# Designing a nanobody against bacterial thioredoxin

The target, bacterial thioredoxin: MSANVTDVTDATFDTQVLKSDVPVLVDFWAEWCGPCKALAPHVHAVADEHAGKLKVVKLDIQTNQRSAMGNRVSSIPTLIVFKGGREVARQTGAAGGLQAIRRLVSSHV

The starting nanobody, numbered sequentially along its chain: QVQLVETGGGLVQPGGSLRLSCTASGFTSQNLFLTWYRQAPGKQRELVAVIMILDGSENYTDSVRGRFTISRDNTKNMVYLQMNSLKPEDTAVYYCNVGGYKSWGQGTQVTVSS

Computed backbone of the complex, before any changes:
């Protein structure tokens, strides 16, 4: 339900994620991934909680494999926080729900 | 480059089982996942099951969850789909593929009918 989560692609990853002026949380997902879909409401909640301070985007690995491979994503869901063009935190899997994502981003916003 | 050969289809009664096999060679660690798709007559090809190459995690479309199991044998470049509790709506040509690869094999026909 949040307008604060947008899509990125292999073509836009550099400009929208790596060159962002604010930290970026990237949600690596796919339509067939049940745990990814279960995690999505929590990702949106975190986006709303940090609006203006954290950019939250999602990347569909089915059609954007180069960004997934380039960031060494070996499973989904995978959440990665980028700051200053660099990965600063990562979570693989959906364990811990909303609170885990809050912890993942808290020291970087 | 990628070679895809599907086998193991056939005619089976409702409630029955089949095991599909796929020789999926020519892919590397640069490919993220292996898949089974199916296409019923007059319908678009749909995803059935996925296995991630590096950690082995599995995902399924809702209509087959709990009935189908995807697996692989790295030593033989084989991907399998174990299909249990088959229903008439599972009737389709089944295809295997690798993530992002746009060419398809011939597929293998599964027909579930009494």
């Amino acid at each position: 339900m949040s307008a604060n989560v947008t899509d990125v692609t292999d073509a836009t990853f550099d400009t929208q994620v790596l060159k962002s002026d604010v930290p970026v949380l990237v949600d690596f997902w796919a339509e067939w991934c049940g745990p990814c879909k279960a995690l999505a409401p929590h990702v949106h909640a975190v986006a709303d909680e940090h609006a203006g301070k954290l950019k939250v985007v999602k990347l569909d690995i089915q059609t954007n494999q180069r960004s997934a491979m380039g960031n060494r994503v070996s499973s989904i869901p995978t959440l990665i926080v980028f700051k200053g063009g660099r990965e600063v935190a990562r979570q693989t899997g959906a364990a811990g729900g909303l609170q885990a994502i809050r912890r993942l981003v808290s020291s970087h916003v | 480059q990628v070679q895809l050969v599907e086998t193991g289809g056939g005619l089976v009664q409702p409630g029955g089982s089949l095991r599909l096999s796929c020789t999926a060679s020519g892919f590397t660690s640069q490919n993220l996942f292996l898949t089974w798709y199916r296409q019923a007559p007059g319908k678009q090809r749909e995803l059935v099951a996925v296995i991630m190459i590096l950690d082995g995690s599995e995902n399924y479309t809702d209509s087959v969850r709990g009935r189908f199991t995807i697996s692989r044998d790295n030593t033989k470049n084989m991907v399998y789909l174990q299909m249990n509790s088959l229903k008439p709506e599972d009737t389709a040509v089944y295809y295997c593929n690798v993530g992002g690869y746009k060419s398809w094999g011939q597929g293998t026909q599964v027909t579930v009918s009494s």

Everything said here about structures and binding is computed, not measured.

## The CDR3 loop

Trial 1. Does G100->S improve predicted binding, or is it a liability?

Result: It improves predicted binding. The starting design has no reliable pose, whereas this variant settles on the target with its S100 hydrogen-bonded to the backbone of target Q62. Serine adds a hydroxyl and restricts a flexible backbone, and either could help. This becomes the parent, the design on which further mutations are made.

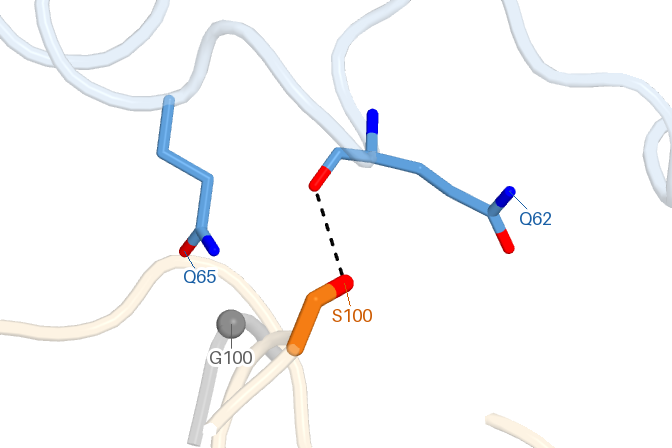
G100->S near target Q62 and Q65, with the old side chain in gray, the new one in orange and target residues in blue. Dashes in these pictures mark polar contacts in a single prediction; some don't hold up in repeat predictions, and the text doesn't count them.

## CDR1 and CDR2

Trial 2. True or false: with Q30->L, N31->L and V50->Y, the nanobody is predicted to bind less well than the parent.

Result: True, and by a wide margin. In the parent, Q30 of CDR1 grazes target M69, its neighbor N31 brushes target Q65 and M69, and V50 of CDR2 rests against target W32. The variant has no dependable pose. Tyrosine may crowd the tryptophan, or the leucines may suit the interface's edge poorly, but the effects cannot be separated.

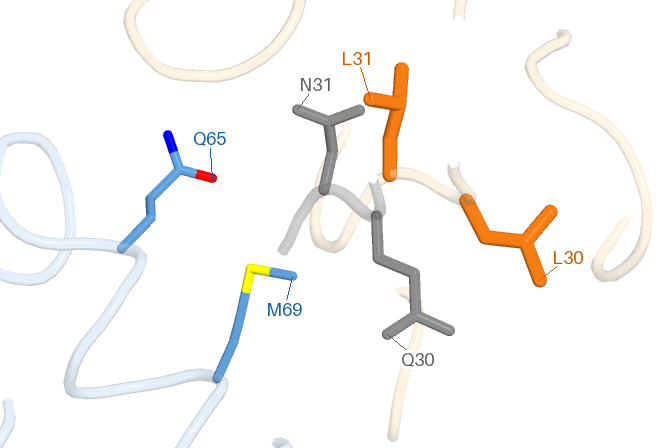
Q30->L and N31->L laid onto the parent's pose, near target Q65 and M69.

Trial 3. Does predicted binding get worse or better with N59->D?

Result: Much worse, most likely. The parent's N59, in CDR2, lies against target W32, and with aspartate there is no convincing pose. The two side chains are nearly the same shape, so the likely problem is placing a negative charge against an aromatic ring.

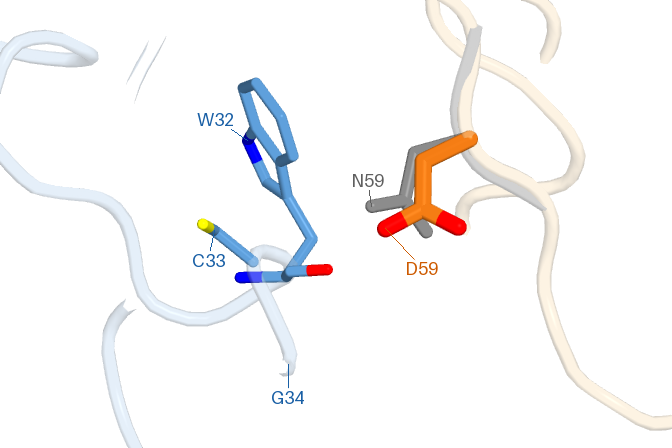
N59->D laid onto the parent's pose, near target W32, C33 and G34.

Trial 4. Do Q30->G, L34->M and I53->V together help predicted binding, or are they a liability?

Result: They help. Binder position 30 skims target M69 both before and after, while positions 34 in CDR1 and 53 in CDR2 make no consistent contact with the target in either design. The contacts do not explain the gain, and no single mutation can take the credit. All three are carried into the new parent.

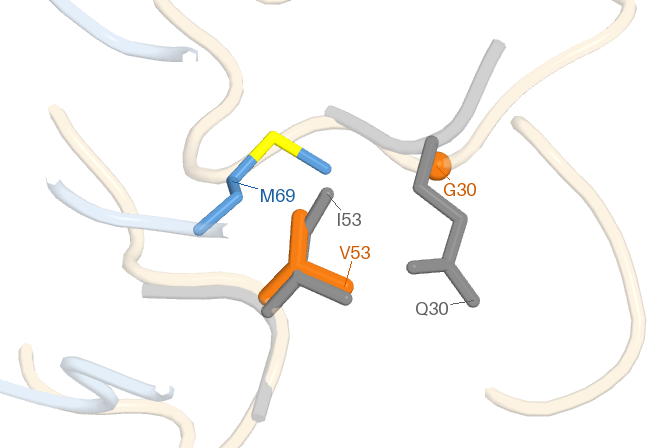
Q30->G and I53->V, shown with target M69.

## CDR3 beside the target's Q65

Trial 5. True or false: with G99->A, the modelled nanobody no longer binds as well as the parent.

Result: True, it is predicted to bind less well. Like glycine, the binder's A99 hydrogen-bonds through its backbone to Q65, a helical residue of the target. However, the backbone hydrogen bond from binder L32 to that same glutamine disappears. Even a methyl group may be enough to disturb how the two loops meet Q65.

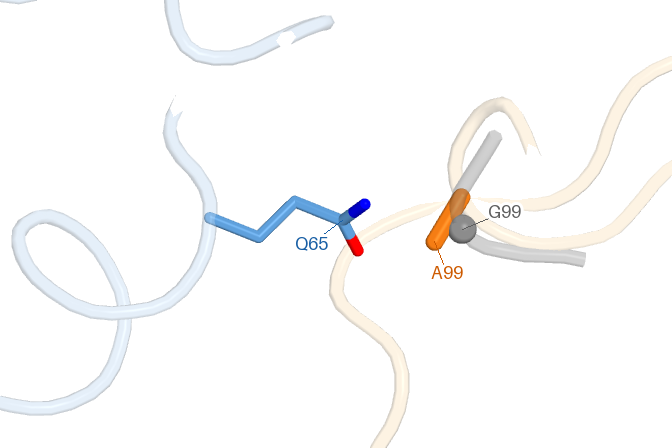
G99->A beside target Q65.

Trial 6. Should we expect worse or better binding with G99->Y?

Result: Worse, most likely. The binder's Y99 leans on target Q65, but the backbone hydrogen bond made by glycine is gone. With both a small and a large replacement falling short, this position probably works best without a side chain.

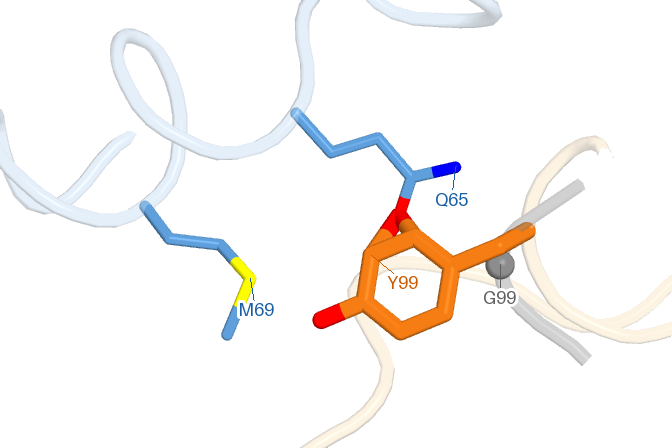
G99->Y near target Q65 and M69.

## The surface around the target's W32 and I61

Trial 7. Is N59->G an asset to predicted binding, or a liability?

Result: It is a serious liability in the prediction. Glycine removes the side chain that sits against target W32, and no reliable pose remains. Alongside the aspartate result, this suggests that binder position 59 needs a side chain to cover the ring, preferably an uncharged one.

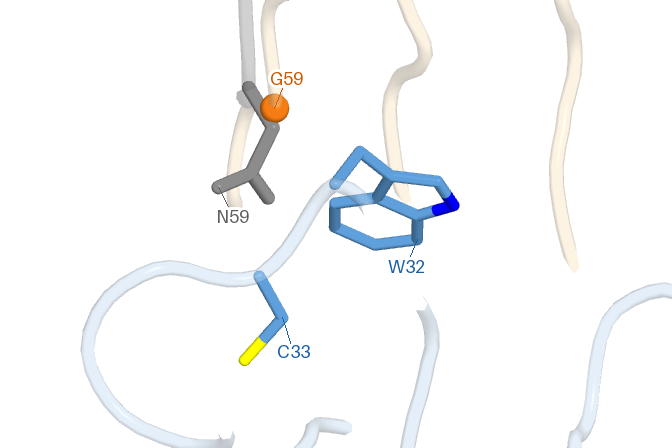
N59->G near target W32 and C33.

Trial 8. True or false: F33->Y, V50->L and L54->M leave predicted binding weaker than the parent's.

Result: True, far weaker. In the parent, F33 of CDR1 nestles against target I61, Q62 and Q65. In CDR2, V50 meets target W32 and L54 meets target S74. These substitutions look conservative, yet the variant has no settled pose. A snug interface may have little room for an added hydroxyl or longer chains, though any of the three could be responsible.

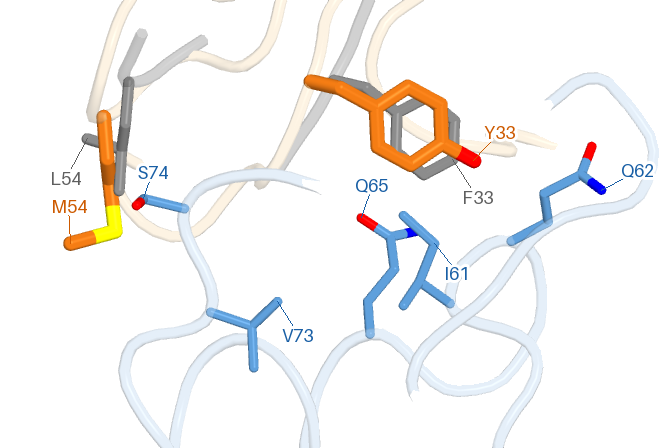
F33->Y and L54->M, with target I61, Q62, Q65, V73 and S74.

Trial 9. Does F33->A on its own make predicted binding worse or better?

Result: Much worse, most likely. Alanine cannot fill the space that the binder's phenyl ring occupies against target I61, Q62 and Q65, and the pose becomes uncertain. This single mutation points to binder F33 as an anchor.

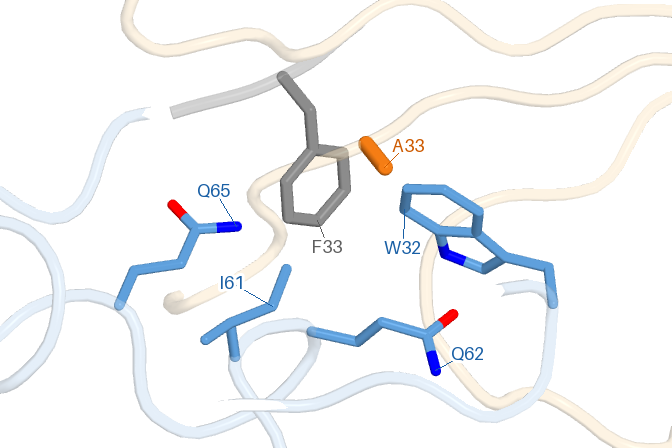
F33->A among target W32, I61, Q62 and Q65.

Trial 10. Does M52->Y improve modelled binding, or work against it?

Result: It works strongly against it in the model. The parent's M52, in CDR2, fits among target W32, I61 and S75, while the tyrosine variant finds no dependable pose. Methionine can bend to follow an uneven surface, and a wide, rigid ring probably cannot fit the same space.

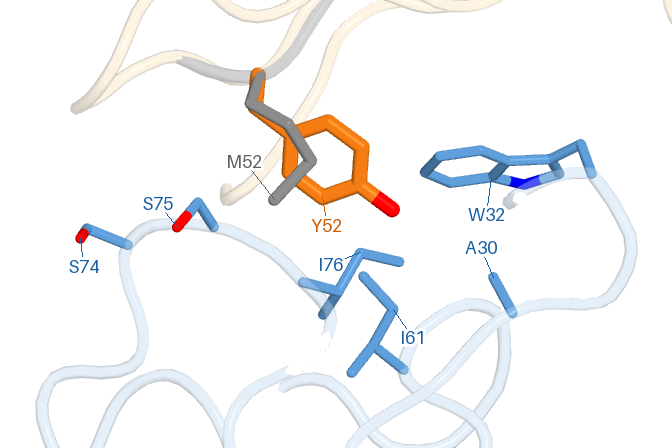
M52->Y laid onto the parent's pose, with target residues including W32, I61 and S75.

## CDR3 beside the target's Q62

Trial 11. True or false: with S100->M, the nanobody is expected to bind less well than the parent.

Result: True, predicted binding falls. The binder's methionine lies against target Q62 and T63, but gives up serine's hydrogen bond to the Q62 backbone. CDR1 suffers too: L32 loses its hydrogen bond and packing with target Q65, and F33 also loses touch with that residue. The longer side chain may be nudging the neighboring loop away.

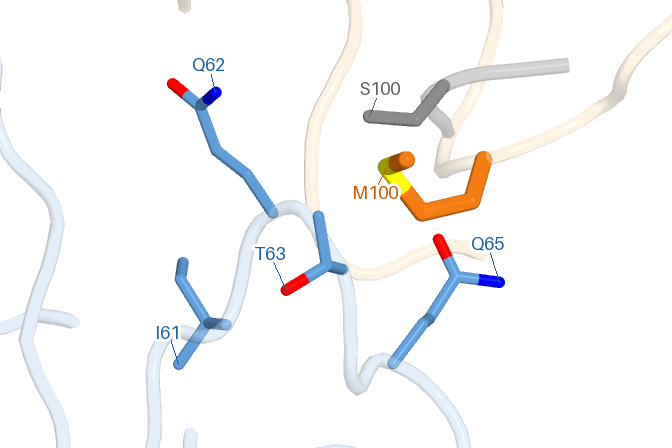
S100->M near target I61, Q62, T63 and Q65.

Trial 12. Is binding predicted to get worse or better with S100->Y?

Result: Worse, most likely. Tyrosine also trades the hydrogen bond for packing against target Q62 and T63, and elsewhere binder D55 gains contact with target S74. The additions apparently do not make up for the loss. Tyrosine has a hydroxyl, but presumably holds it too far out to stand in for serine's.

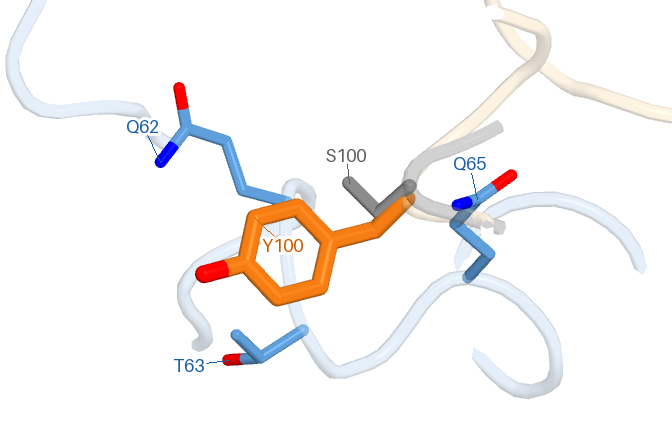
S100->Y near target Q62, T63 and Q65.

## CDR2 and CDR1 facing the target's W32 and Q65

Trial 13. On the present parent, which carries the trial 4 mutations, does N59->D improve predicted binding, or is it a liability?

Result: It is again a major predicted liability. Binder N59 rests on target W32, and aspartate leaves no trustworthy pose. Seeing this in both backgrounds supports the idea that negative charge is unwelcome here.

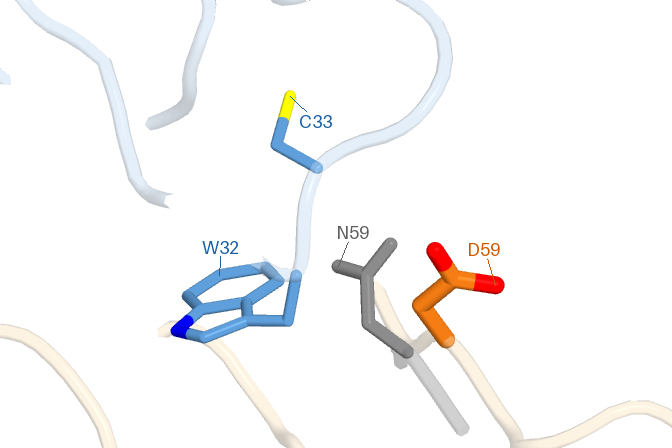
N59->D beside target W32 and C33.

Trial 14. True or false: with L32->I, computed binding falls below the parent's.

Result: True, far below. Binder L32, in CDR1, presses against target I61 and Q65 and hydrogen-bonds to Q65 through its backbone. With isoleucine, the pose is no longer well defined. The two residues are isomers, but isoleucine branches closer to the backbone, which could upset both the packing and the hydrogen bond.

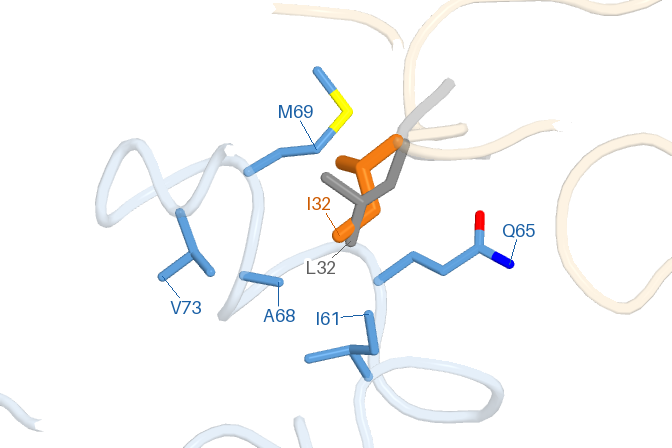
L32->I with target I61, Q65, A68, M69 and V73.

Trial 15. Do G30->D, N31->Q and S100->D together make predicted binding worse or better?

Result: Worse, most likely. Binder positions 30 and 31 still brush target M69, although 31 no longer reaches target Q65. Binder D100 makes no lasting contact, so the hydrogen bond to the target's Q62 backbone is lost. That is a plausible cause, given the other results at position 100, but this trial does not isolate it.

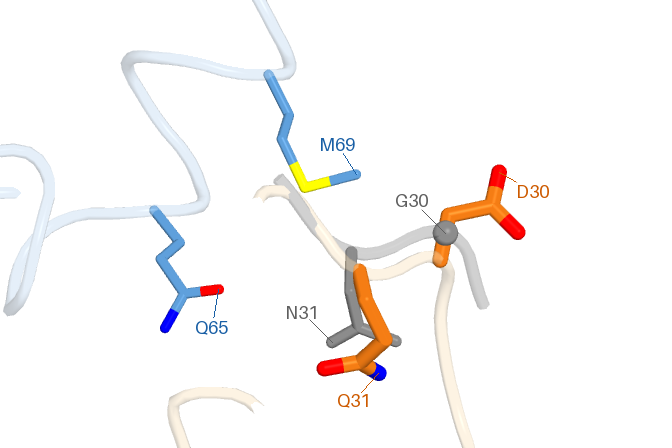
G30->D and N31->Q near target Q65 and M69.

Trial 16. Does N59->F improve predicted binding, or is it a liability?

Result: It greatly improves predicted binding. Where the binder's asparagine meets only target W32, phenylalanine also reaches target C33 and I76. A broad, nonpolar ring appears to suit this hydrophobic patch, which fits the poor showing of aspartate and glycine. The gain comes despite losing the backbone hydrogen bond from binder G99 to target Q65, and the mutation is kept.

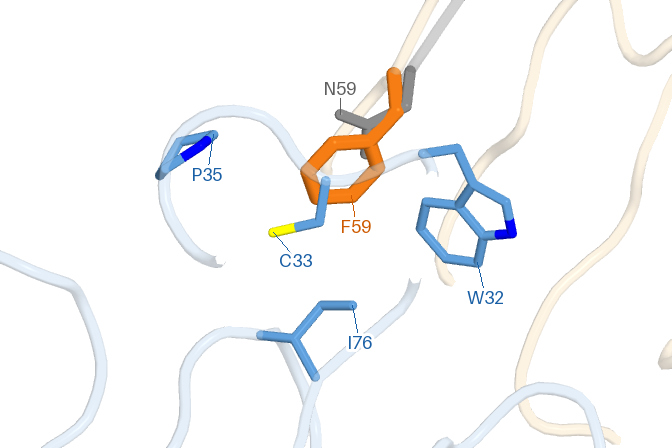
N59->F with target W32, C33, P35 and I76.

## What thioredoxin asks of a binder

The best design comes from trial 16 and carries Q30->G, L34->M, I53->V, N59->F and G100->S. It is predicted to bind far better than the starting nanobody, with moderate confidence in the modelled interface.

Its sequence: QVQLVETGGGLVQPGGSLRLSCTASGFTSGNLFMTWYRQAPGKQRELVAVIMVLDGSEFYTDSVRGRFTISRDNTKNMVYLQMNSLKPEDTAVYYCNVGSYKSWGQGTQVTVSS

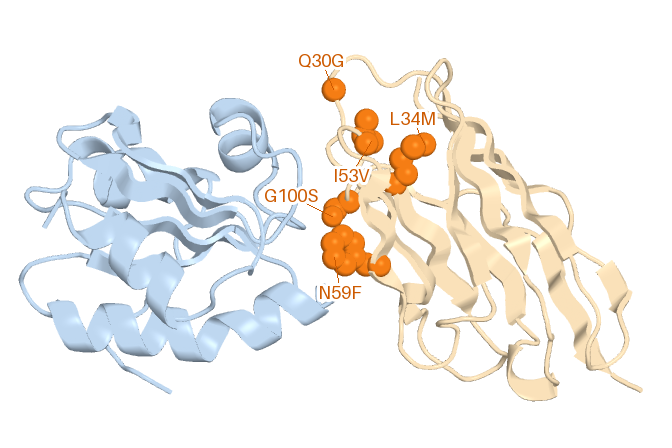
The final complex, with the target in pale blue, the binder in pale orange and side chains that differ from the start as orange spheres.

The predictions favor nonpolar cover for the target's W32. Binder F59 supplies an aromatic ring that extends to target C33 and I76, while binder V50 and the framework residue L47 also meet the tryptophan. Avoid aspartate or glycine at position 59.

Around the target's I61, they favor closely fitted hydrophobic side chains: leucine at binder position 32, phenylalanine at 33 and flexible methionine at 52. Isoleucine, alanine and tyrosine, respectively, each undo the modelled pose. Nearby, binder L54 rests on target S74 and binder D55 hydrogen-bonds to target S75, though neither is tested alone.

Beside the target's Q62 and Q65, the predictions favor small CDR3 residues: glycine at 99, and serine at 100 to hydrogen-bond with the Q62 backbone. Avoid adding bulk at these two positions, where extra packing comes at the expense of hydrogen bonds and predicted binding.